Designing a minibinder against a vesicle transport v-SNARE N-terminal domain-containing protein from Gammaproteobacteria

Target: MSSEERKAFIERLKSRLDELDERIDEYESHAREAGSKAREEYHERLAEMRGRRKDLANKLDELRGAGEVQWKKLKREAEHTWDALQHSFNYFKSHFK

Starting binder: SFSDEEILRNLKPSDHDLLLALVAESGDYDAYSRMKGQSPQEAFLSLLAWGRQSPEKAAVAEKFKRAVRIRLAQ

Co-folded model of the target and the binder:
Amino acid sequence: MSSEERKAFIERLKSRLDELDERIDEYESHAREAGSKAREEYHERLAEMRGRRKDLANKLDELRGAGEVQWKKLKREAEHTWDALQHSFNYFKSHFK
Amino acid sequence: SFSDEEILRNLKPSDHDLLLALVAESGDYDAYSRMKGQSPQEAFLSLLAWGRQSPEKAAVAEKFKRAVRIRLAQ
């Protein structure tokens, strides 16, 4: 993977992290306004999303220092973490107005 | 509370997203890829079978079922 391709991936990952922070904050606000019935379940799912966000941020730091061999593994892991976050986001989008 | 059959009958597309998130979080990306290509109902049946493979996978399946039960109880 070229140096330019690695820089582009890192830039995309950082953009995804910034977007993710905004969306988590939005859903935390909605979860606090939800009735008590499902609030605990939503907070548990949001805590999991925050953990995945932290995992993705850690992978960004690793990618910045990674060699070519480590890069392939870290990139795959970051993509899988993002996929899980996208599914969690879609789940919350369907449950909040 | 809600049986597996009752859960199956009441699955929504958003439940499919939760299922996929939980399976992806488990690190079993082969199972994730298979269930992503299924309907919500097929994916749930796959999740139940997958959950029987180990205690760790069973815990994932139970986490999913708990979340659906909470939604159905509202």

All structures and changes in binding described here are computed predictions, not measurements.

Problem. The starting binder is the first template, the design to beat. What follows from the replacements L20Y in helix 2 and K63R in helix 5?

Solution. The step is a predicted loss. Y20 rests against target H87, as leucine did. R63 keeps lysine's salt bridge to target E48 and adds E44, but remains near positive R45. Binder I70 loses touch with target A38 and E41, which may offset the added charge pairing.

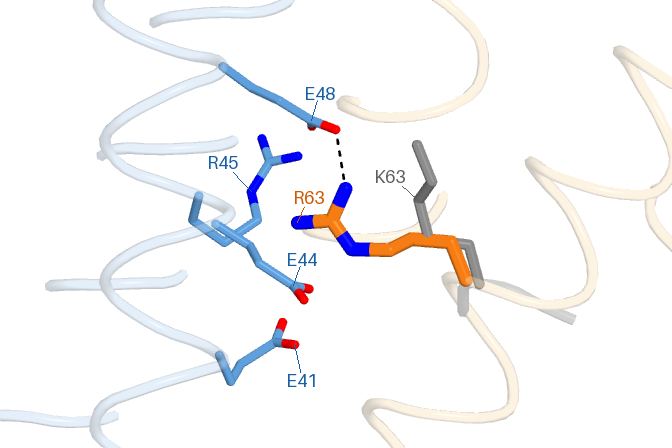
K63R beside target E41, E44, R45 and E48, with the old side chain gray, the new one orange and the target's residues blue. Each close-up shows one of several predicted models, with close polar atoms joined by dashes; a bond that most other predictions lack is treated as absent in the text.

Problem. How does the template respond to D17N and A24M in helix 2, with S33D in helix 3?

Solution. The combination is predicted to be deleterious. N17 preserves aspartate's hydrogen bond to target H87 and its packing with H87, N90 and Y91. M24 extends alanine's contact with target A84 to H80, while neither serine nor aspartate at 33 engages the target consistently. These contacts do not explain the loss.

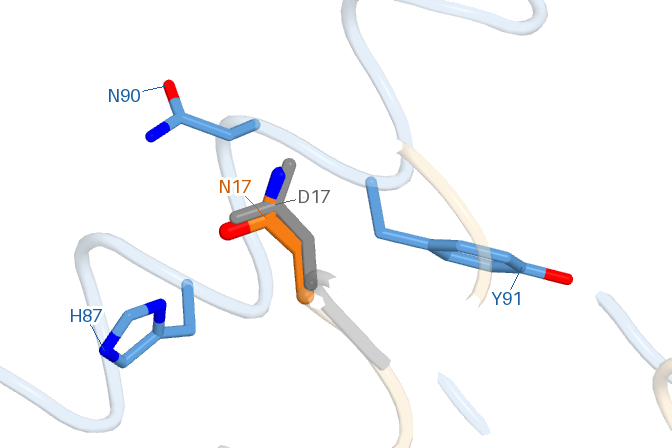
D17N with target H87, N90 and Y91.

Problem. What if the helix 3 tyrosines become threonines, Y29T and Y32T, alongside A67E in helix 5?

Solution. A large loss is predicted, and the binder cannot be placed reliably. In the template, Y29 lies against target H80, Y32 touches and hydrogen-bonds to target H87, and A67 meets target E41. Threonine probably cannot reach as far, and E67 may repel E41, but these effects cannot be separated.

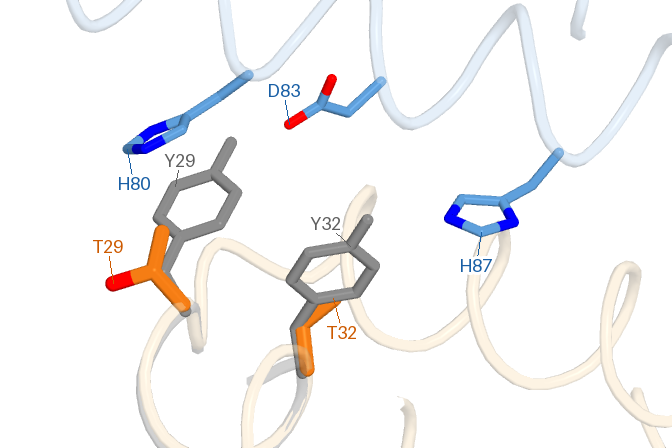
Y32T and Y29T laid onto the template's pose, with target H80, D83 and H87.

Problem. What comes of L18D in helix 2 together with R71N in helix 5?

Solution. This step is predicted to be strongly deleterious, leaving the binding geometry uncertain. Binder L18 sat against target Y91, whereas R71 only grazed target H95. A charge in place of a hydrophobic contact is a plausible cause, though R71N may contribute.

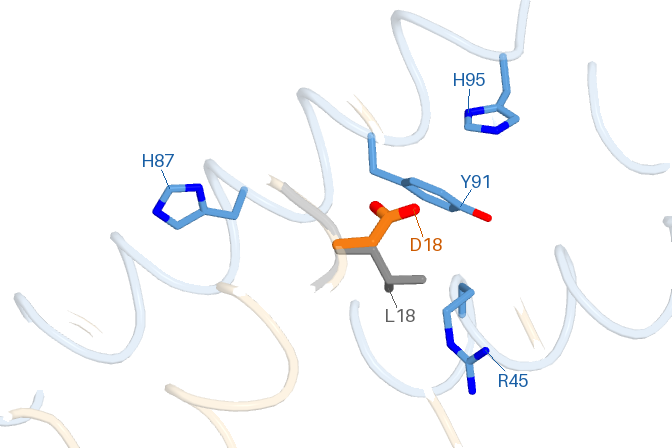
L18D laid onto the template's pose, with target R45, H87, Y91 and H95.

Problem. How does helix 2 fare with D17V and E25P?

Solution. The predicted loss is large, and no trustworthy complex emerges. Valine cannot make binder D17's hydrogen bond to target H87. Proline removes binder E25's salt bridge to target R52 and may also distort the helix.

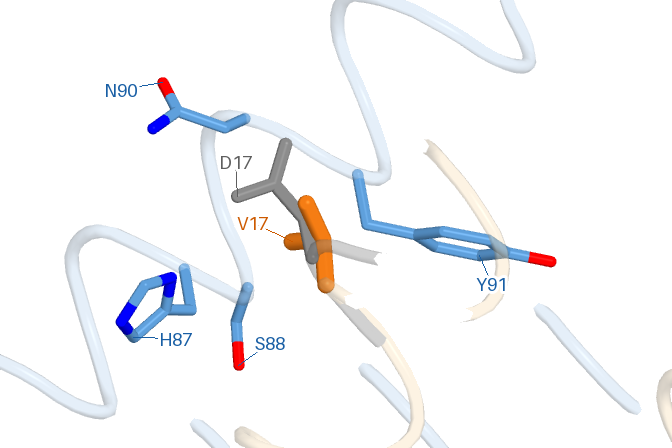
D17V with target H87, S88, N90 and Y91.

Problem. What happens when L20Y, S33D and K63R are made together?

Solution. They give a predicted gain and become part of the template. D33 forms a salt bridge with target R76 and a hydrogen bond with H80, where serine had no lasting partner, and binder D30 also pairs with R76. Y20 stays against target H87, while R63 switches from target E48 to E41.

Only S33D distinguishes this design from the first step, so it makes the difference here, probably by anchoring helix 3 to R76. Context matters, since D33 found no partner in the second step.

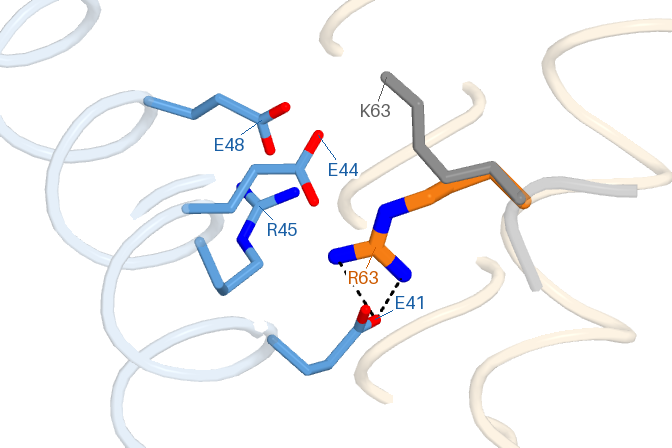
K63R with target E41, E44, R45 and E48.

Problem. What is the effect of two added positive charges, E25R in helix 2 and I70K in helix 5?

Solution. The pair is predicted to be highly deleterious, with no dependable placement of the binder. In this template, E25 forms a salt bridge with target R45 and lies against R52, so arginine would probably be repelled. I70K also changes a hydrophobic side chain that touched target E41.

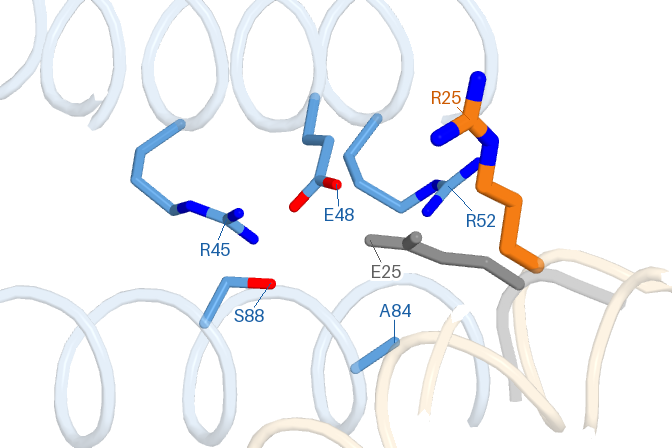
E25R with target R45, E48, R52, A84 and S88.

Problem. How do L22G in helix 2 and K36M in a loop compare with the template?

Solution. They bring a large predicted loss. M36 touches target H87 but gives up lysine's salt bridge to target D83, and binder Y32 stops packing with D83. L22 only brushed target R45, yet glycine may destabilize its helix. A new hydrogen bond from binder D15 to target H95 evidently does not compensate.

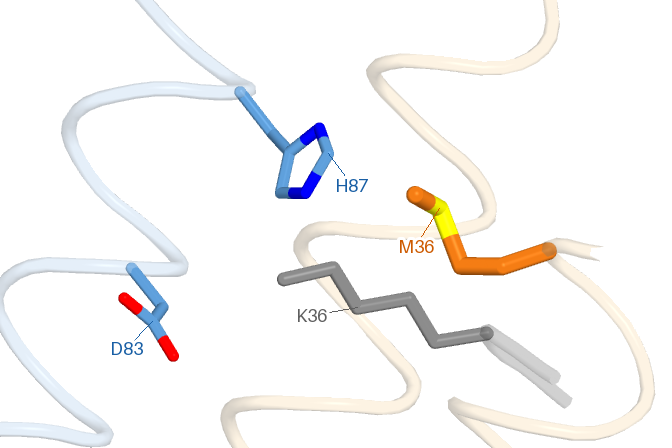
K36M with target D83 and H87.

Problem. What results from E25G in helix 2 and Y32F in helix 3?

Solution. The prediction is a heavy loss. F32 still lies against target H80, D83 and H87, but without a hydroxyl it loses the hydrogen bonds to D83 and H87. G25 forfeits the salt bridge to target R45 and hardly reaches R52. Either set of missing polar contacts could be responsible.

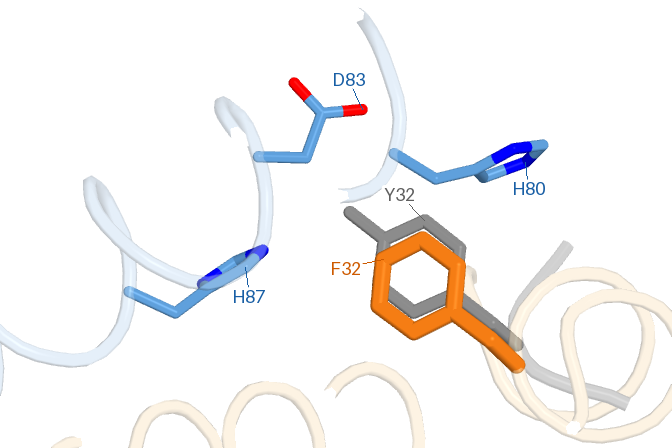
Y32F with target H80, D83 and H87.

Problem. What do S14N and E25S, both in helix 2, do?

Solution. Again the step is predicted to be strongly deleterious. N14 retains serine's hydrogen bond to target S94 and adds packing there. S25 still touches target R52 but loses the R45 salt bridge and contact with A84. That makes E25S the likelier cause, consistent with every earlier step that replaces this glutamate.

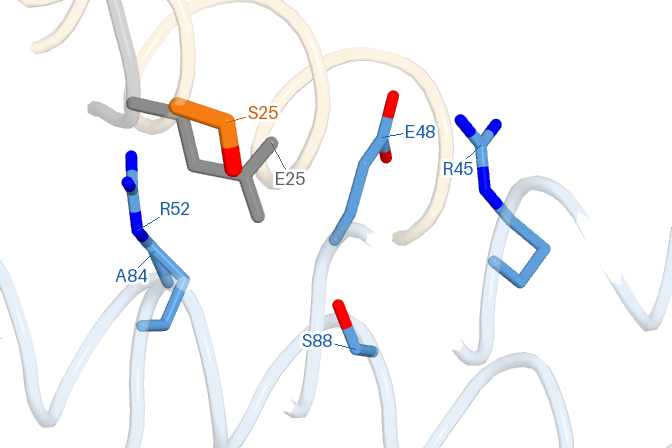
E25S with target R45, E48, R52, A84 and S88.

Problem. What do D17N and A24M do in a template that carries Y20, D33 and R63?

Solution. Here they are predicted to be beneficial, and both are kept. N17 holds aspartate's contacts with target H87, N90 and Y91. M24 reaches beyond target A84 to H80 and gains a backbone hydrogen bond with R52. Binder Y29 also hydrogen-bonds to R52, and binder L18 meets target E41.

This design differs from the second step only by Y20 and R63, so the value of a replacement appears to depend on the rest of the interface.

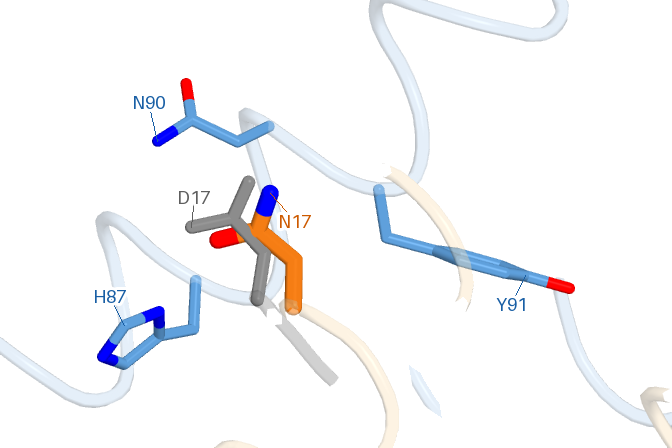
D17N with target H87, N90 and Y91.

Problem. What follows from I7F in helix 1, with N17D and M24I in helix 2?

Solution. A loss is predicted. Position 7 stays off the interface, and D17 makes the same contacts as asparagine. I24 touches target H80, D83 and A84, but neither it nor binder Y29 hydrogen-bonds to R52, and binder R63 loses its salt bridge to target E41. Branched isoleucine may seat the helix less well than flexible methionine, though it is not tested alone.

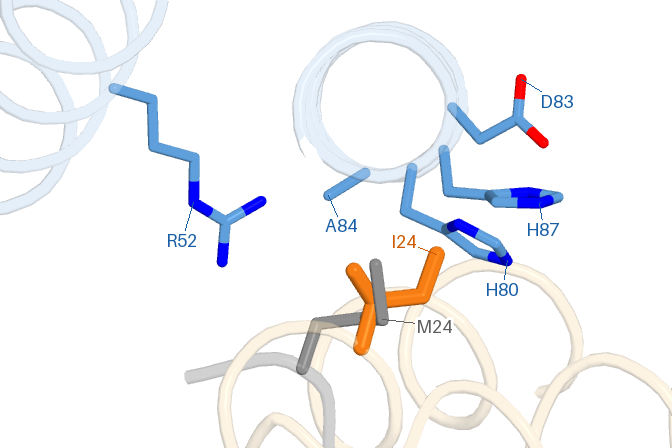
M24I with target R52, H80, D83, A84 and H87.

Problem. How does the template take N17K, Y32N and R66F, in helices 2, 3 and 5?

Solution. The result is a large predicted loss, with the binder's position unresolved. Binder N17 and Y32 both hydrogen-bonded to target H87, whereas R66 only skimmed target E40. Long, positive lysine and short asparagine probably disturb the grip on H87 from both helices.

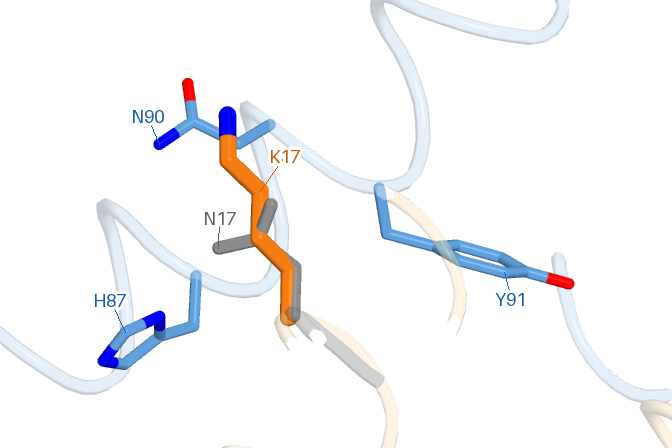
N17K laid onto the template's pose, with target H87, N90 and Y91.

Problem. What is the outcome of the smaller side chains L18A, Y29H and R66S, in helices 2, 3 and 5?

Solution. The step is predicted to be deleterious, and the binder shifts on the target. A18 keeps target Y91 but loses E41 and R45. H29 trades tyrosine's hydrogen bond to target R52 for one to H80 and a backbone bond with R76, while S66 loses a marginal contact with E40. Binder E25's salt bridge to R45 also breaks, which may outweigh the new bonds.

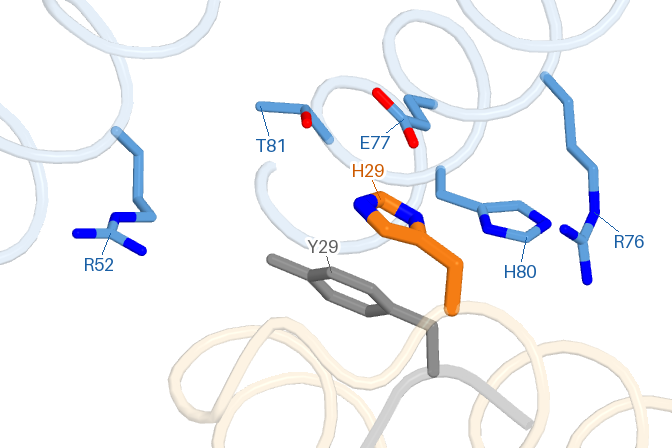
Y29H with target R52, R76, E77, H80 and T81.

Problem. What about L8F in helix 1 and E42Q in helix 4?

Solution. They yield a predicted gain and join the template. Neither position engages the target consistently before or after, and the only addition is binder M24 touching target D83. The contacts offer little explanation, although an indirect effect through the binder's fold or charge is possible.

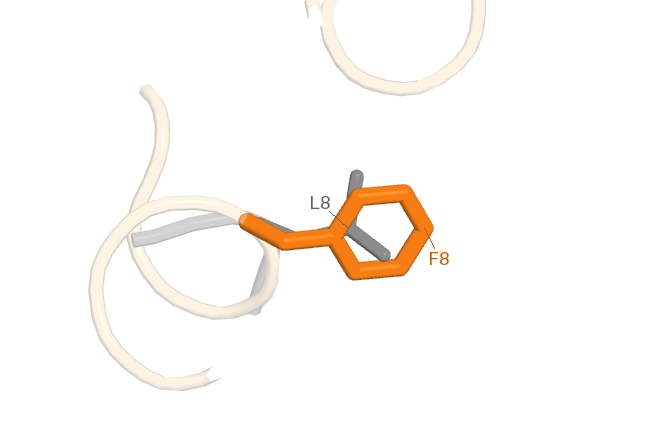
L8F, with no target residue close enough to be drawn.

Problem. What happens with S14D, Y20L and E25R, all in helix 2?

Solution. The predicted loss is severe, and no convincing arrangement of the two chains is found. Binder S14 lay at the fringe of target Y91, S94 and H95, and Y20 rested on H87, as leucine once did. E25R turns the salt bridge with target R45 into a likely repulsion, making it the leading suspect.

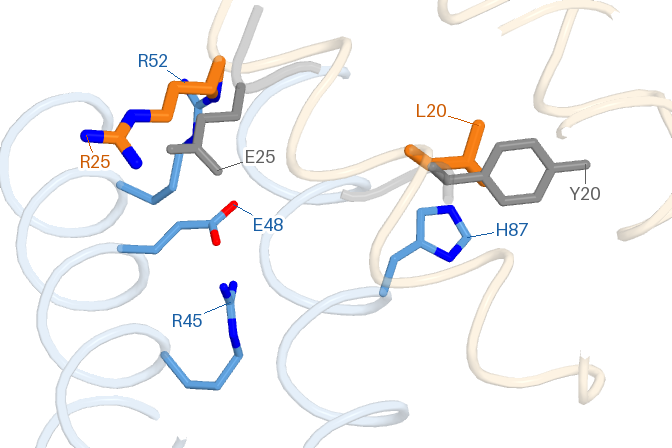
E25R and Y20L with target R45, E48, R52 and H87.

The best design carries L8F, D17N, L20Y, A24M, S33D, E42Q and K63R. It shows a large predicted gain over the start, and its interface is modelled with confidence.

Final binder: SFSDEEIFRNLKPSDHNLLYALVMESGDYDAYDRMKGQSPQQAFLSLLAWGRQSPEKAAVAERFKRAVRIRLAQ

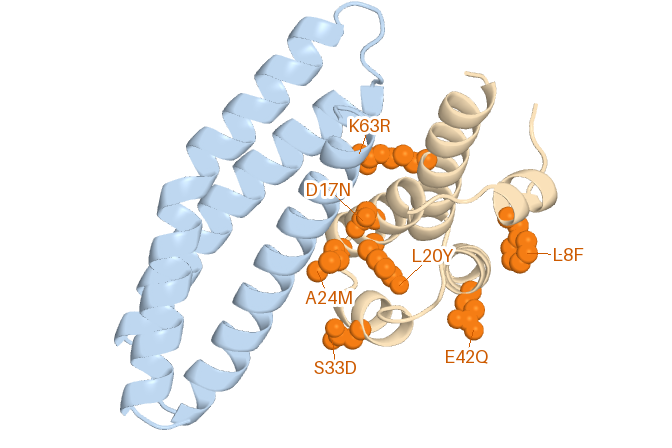
The whole final complex, with the target pale blue, the binder pale orange and side chains that differ from the start as orange spheres.

The predictions favor a binder that surrounds target H87 with a compact hydrogen-bonding residue at 17 and tyrosines at 20 and 32, the latter also bonding to target D83. They favor hydrophobic bulk at binder 18 against target Y91, methionine at 24 across H80, D83 and A84, and tyrosine at 29 between R52 and H80.

Around this center, the preferred charges are complementary: glutamate at binder 25 for target R45, aspartates at 30 and 33 for R76, and arginines at 63 and 66 for E40, E41 and E44.

The predictions argue most consistently against replacing binder E25 or Y32. They also caution against a charge at 18, glycine or proline in helix 2, and removing K36. Each of these comes from steps with several replacements, so the combinations are better supported than any single residue.